The target is a response regulatory domain-containing protein from Hyphomicrobiales.

Target sequence: MIARRVLILEDSLIIAMEAEEILHEIGVDTVEIASNLEQAIAAINADRYDFALLDVNLGEAMSFGFARLLMERGIPFGFVSGYSNTQDFPPDMQDVPLLVKPFDEMAMQHFLGKLFDDK

Starting minibinder: SLSIEEQIRRYVERDPATDRRINRLARKMFAYFRRVLGMSKEEAAKELAELWEDIVKYIIDLHVKTKLEAYRRRVAQ

All structures and binding changes here come from computer prediction, and none is measured in the lab.

## K28→R

Is the binder mutation K28→R a gain or a loss for binding?

Prediction: A large gain. On the binder's second helix, K28 rests against target M17 and forms a salt bridge with target E21. Arginine keeps both contacts, adds salt bridges to target E18 and E20, and hydrogen-bonds to the backbone of M17. Its broad, charged tip can engage several partners at once, which probably suits this acidic patch. R28 is carried forward.

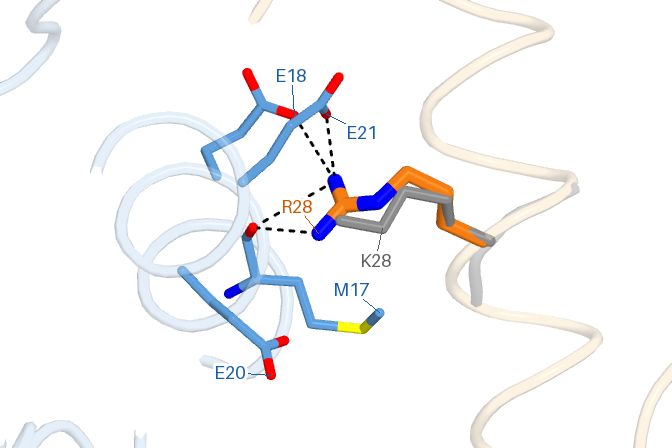
K28→R beside target M17, E18, E20 and E21, with the old side chain in gray, the new one in orange and target residues in blue. Here and below, any dashes link polar atoms that lie close in one sampled model; the text goes by what most predictions agree on, which may be fewer bonds.

## R21→H

What does R21→H do to the strength of the complex?

Prediction: It strengthens it greatly. Binder R21, also on helix 2, makes a salt bridge with target E18. Histidine instead hydrogen-bonds to that glutamate and lies against it, while binder I59 comes into contact with it too. A closer fit around E18 may outweigh the lost charge pair. H21 joins R28 in the best design so far.

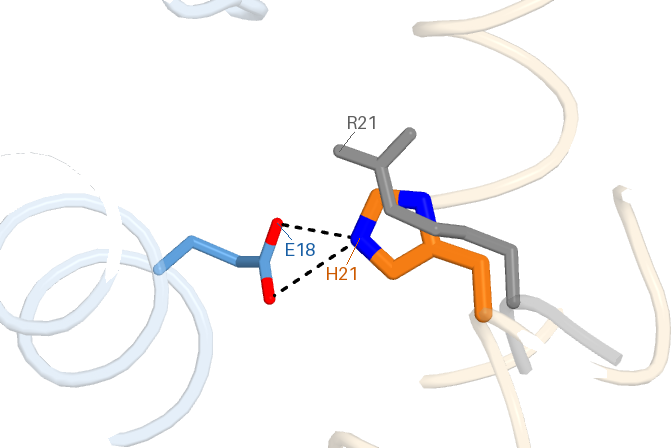
R21→H next to target E18.

## R28→M/K65→L

Would R28→M/K65→L tighten or loosen the grip on the target?

Prediction: Loosen it, by a lot. Binder R28 pairs with the target's glutamates, and K65, on helix 3, hydrogen-bonds to the backbone of target V100 and P102. Neither nonpolar replacement can make such bonds, which is a plausible cause. However, the variant has no reliable modelled placement, and the two effects cannot be separated. Both mutations are dropped.

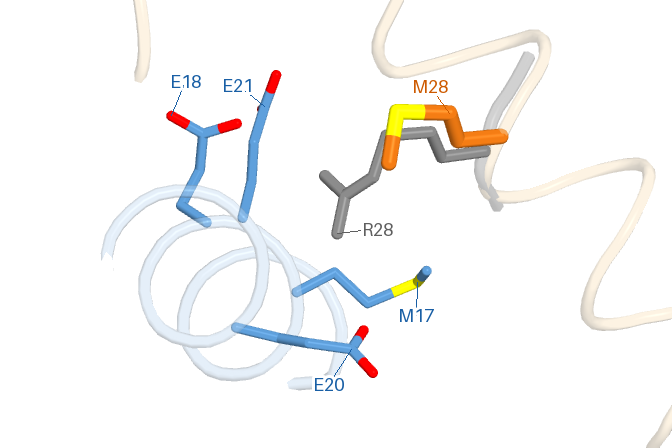
R28→M with target M17, E18, E20 and E21, the variant superimposed on the earlier design's pose.

## S40→T

Does S40→T leave the binder's affinity intact?

Prediction: Yes, affinity is about the same. This position lies in a binder loop, where neither serine nor threonine makes lasting contact with the target, so the extra methyl group presumably has nothing to act on. S40 stays.

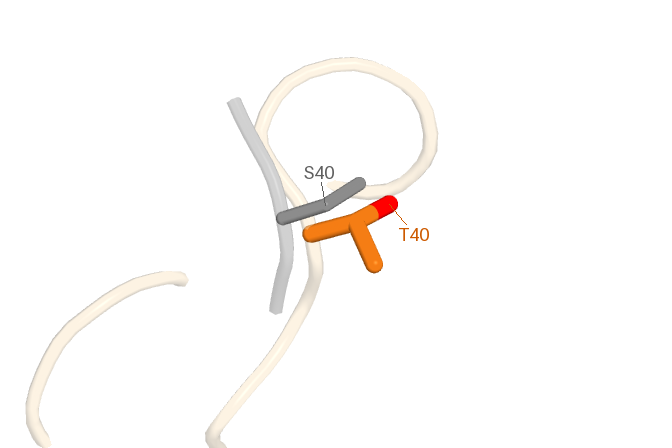
S40→T, with no target residue near enough to show.

## D54→E

Does D54→E strengthen the binder's hold on the target?

Prediction: No, binding stays roughly where it is. On binder helix 3, D54 only grazes target I14. Glutamate carries the same charge on a longer arm but finds no new partner, and the design keeps D54.

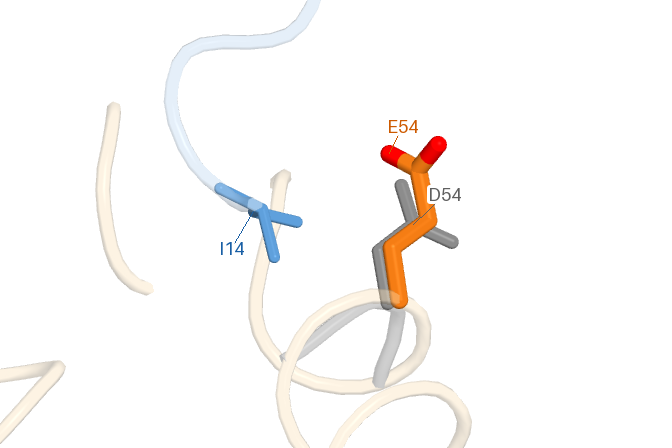
D54→E near target I14.

## L25→Y/F33→Y

Does L25→Y/F33→Y come out as a gain or a loss for binding?

Prediction: A heavy loss. Along binder helix 2, L25 sits against target E18 and F33 against target L13. The variant cannot be placed on the target with confidence, so the tyrosines' contacts are unknown. Extra bulk at 25 or a poorly accommodated hydroxyl at either site could be responsible. Neither mutation is kept.

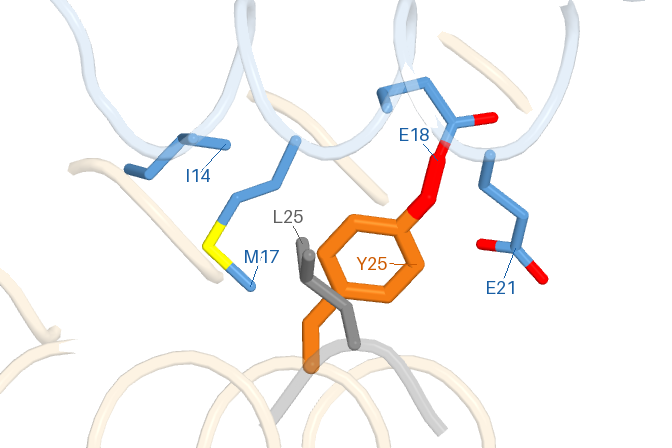
L25→Y among target I14, M17, E18 and E21.

## L25→I

How does L25→I affect the strength of the complex?

Prediction: It weakens it sharply. Isoleucine keeps leucine's contact with target E18 and also touches target M17, but binder R28 loses its salt bridge to E18. The two side chains are the same size, so branching closer to the backbone may be enough to disturb the neighbouring polar contacts. L25 remains.

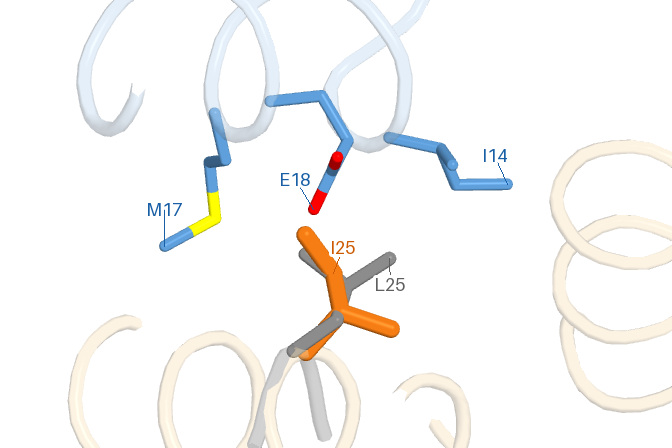
L25→I with target I14, M17 and E18.

## F33→I

Would F33→I make the grip tighter or looser?

Prediction: Neither, likely. Both phenylalanine and isoleucine at this binder position lean on target L13, suggesting that the hydrophobic contact does not require an aromatic ring. The best design so far retains F33.

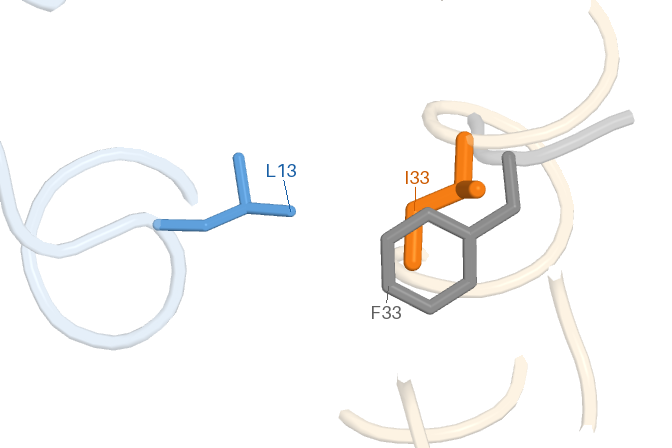
F33→I against target L13.

## L62→S

Is affinity preserved with L62→S?

Prediction: Yes, it is essentially unchanged. L62, on binder helix 3, lies across the target loop at P102, F103 and D104, whereas the small, polar serine reaches only P102. The contacts that disappear seem to contribute little, a reminder that touching the target does not make a side chain essential. The mutation is not adopted.

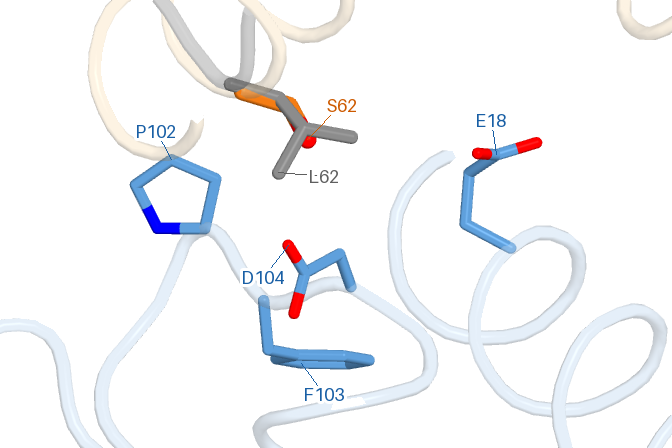
L62→S with target E18, P102, F103 and D104.

## F33→M/L37→Y

Does F33→M/L37→Y give the binder a firmer hold?

Prediction: Yes, it strengthens binding. Methionine at binder position 33 maintains the contact with target L13. A turn further along helix 2, L37 has no consistent partner on the target, but the longer tyrosine reaches L13 as well. Binder Y32 also picks up a contact with target I33.

Fuller coverage of this hydrophobic patch may explain the gain, though neither mutation can be credited alone. Both are carried forward.

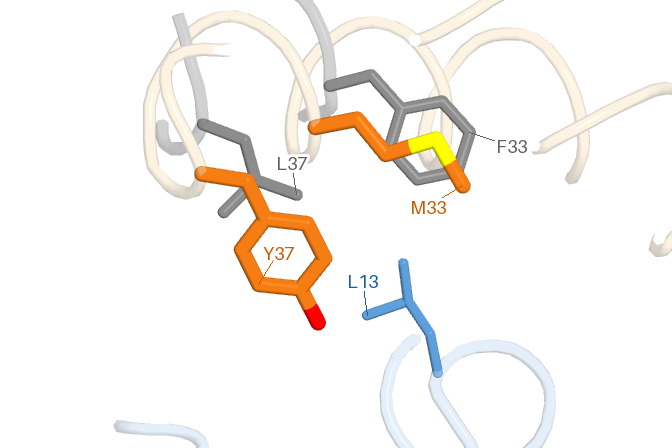
F33→M/L37→Y around target L13.

## D54→Q

Is D54→Q a gain or a loss for binding?

Prediction: Seemingly a wash. Glutamine removes the negative charge from this binder position and, like aspartate, just brushes target I14. Charge appears to matter little at this edge of the interface, and D54 is left in place.

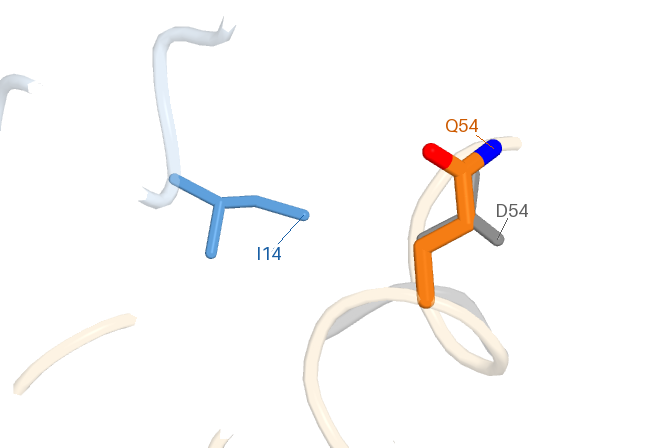
D54→Q near target I14.

## Y58→I

What happens to the strength of the complex with Y58→I?

Prediction: It falls steeply. From binder helix 3, Y58 spans target I14, I15, E18 and P102, linking a helix and a loop of the target. The shorter, branched isoleucine probably cannot fill that space, although its modelled position is too uncertain to assign contacts. Y58 is retained.

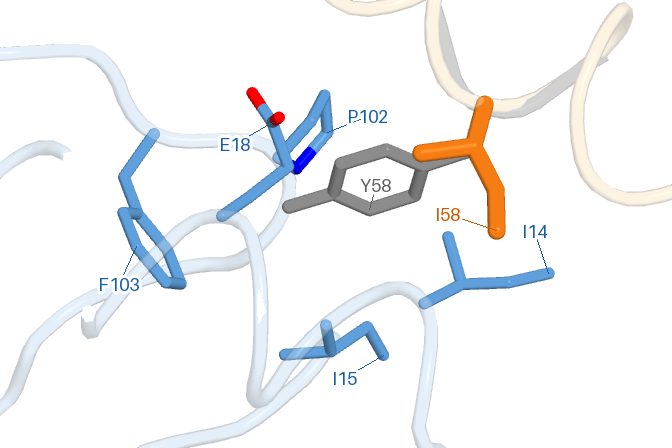
Y58→I with target I14, I15, E18, P102 and F103, the variant overlaid on the earlier design's pose.

## D54→L/K65→W

Would D54→L/K65→W tighten or loosen the binder's grip?

Prediction: Loosen it. Leucine at binder position 54 skims target I14 much as aspartate does. Tryptophan at 65 keeps lysine's contact with target P102 and adds one with D104, but gives up the hydrogen bonds to the backbone of V100 and P102. Those bonds are a plausible source of the loss, though neither mutation is tested alone. Both are set aside.

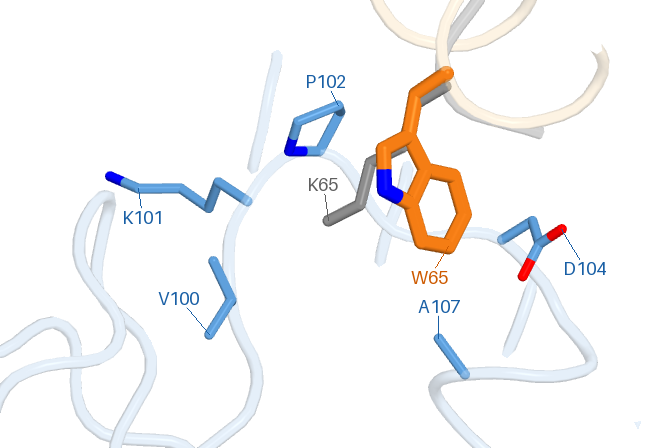
K65→W beside target V100, K101, P102, D104 and A107.

## R28→V

Does R28→V leave affinity intact?

Prediction: No, affinity drops a long way. Valine touches target M17, E18 and E21, but cannot reproduce arginine's salt bridges or its hydrogen bond to the M17 backbone. Binder Y37 also loses touch with target L13. Nonpolar contact seems a poor substitute for charge pairing on this acidic surface, and R28 stays.

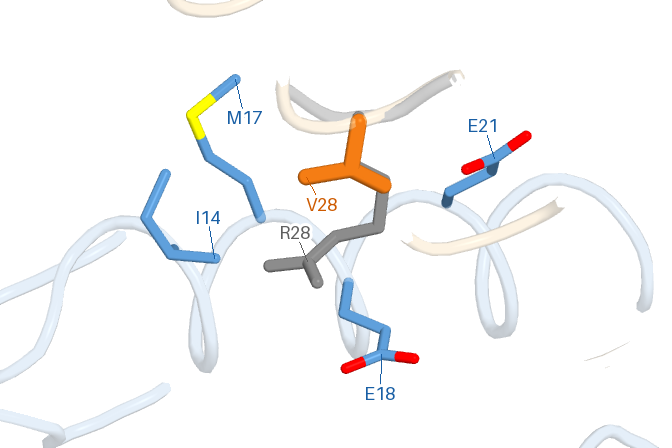
R28→V with target I14, M17, E18 and E21, the old binder superimposed on the new pose.

## L25→F

Does L25→F help the binder hold on to the target?

Prediction: No, binding gets much weaker. Phenylalanine lies against target I14 and M17 instead of E18. Binder H21 loses its contacts with E18, and binder R24 its salt bridge to target E21. New hydrogen bonds, from binder Y32 to target E20 and from binder Y58 to the backbone of target F103, apparently do not compensate.

As with isoleucine, a different shape here seems to unsettle the contacts around E18. The design keeps L25.

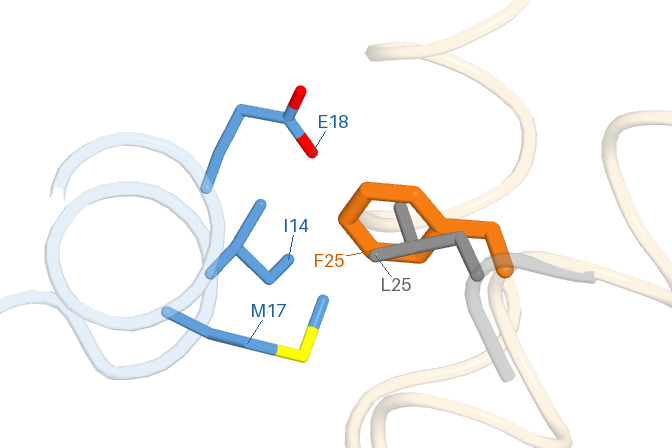
L25→F with target I14, M17 and E18, the old binder overlaid on the new pose.

## Y58→F

Does Y58→F amount to a gain or a loss for binding?

Prediction: A large loss. Phenylalanine meets target I14, I15, E18 and P102 just as tyrosine does, so its own contacts do not explain the drop. Elsewhere, binder H21, L25 and I59 no longer nestle against E18. The hydroxyl, which isoleucine also lacks, may help seat this region, but the evidence is indirect. Y58 stays.

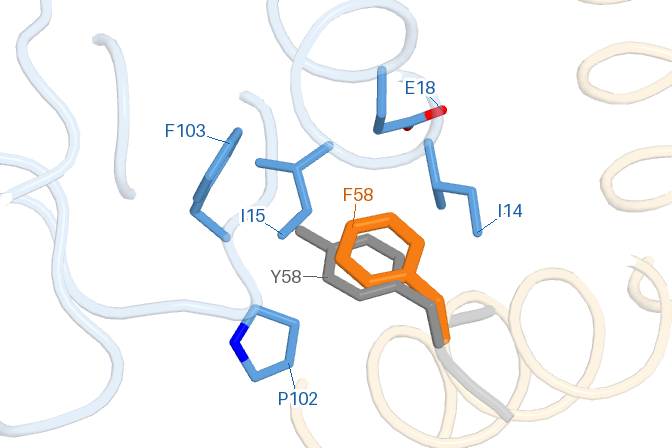
Y58→F among target I14, I15, E18, P102 and F103.

## What this target wants from a binder

The best design overall carries K28→R/R21→H/F33→M/L37→Y. It is predicted to bind far better than the starting design, with a confidently modelled interface.

Final sequence: SLSIEEQIRRYVERDPATDRHINRLARRMFAYMRRVYGMSKEEAAKELAELWEDIVKYIIDLHVKTKLEAYRRRVAQ

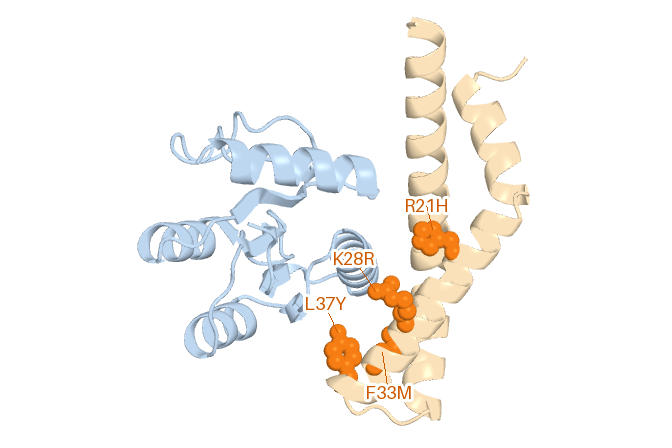
The final complex, with the target in pale blue, the binder in pale orange and side chains that differ from the start as orange spheres.

Above all, the predictions favor a precise fit to the target's acidic patch of E18, E20 and E21. On the binder, that means arginine at 28 to span the glutamates, histidine at 21 to hydrogen-bond with E18, and leucine at 25 between them. Tyrosine is preferred at 58, where it reaches from the target's helix to its P102 loop.

Around target L13, the predictions favor hydrophobic coverage, with binder M33 and Y37 the best pairing tried. Lysine at 65, bonded to the target's loop backbone, looks worth keeping, although it is only ever changed alongside another residue. Binder R24, M29, Y32, I55, I59 and T66 also contact the target, but their preferences are untested. Positions 40, 54 and 62 tolerate the single mutations tried.

The changes to avoid are nonpolar replacements for R28, a different shape at 25 and the loss of tyrosine at 58. Near target E18, even mutations as conservative as L25→I and Y58→F carry a large predicted cost in binding.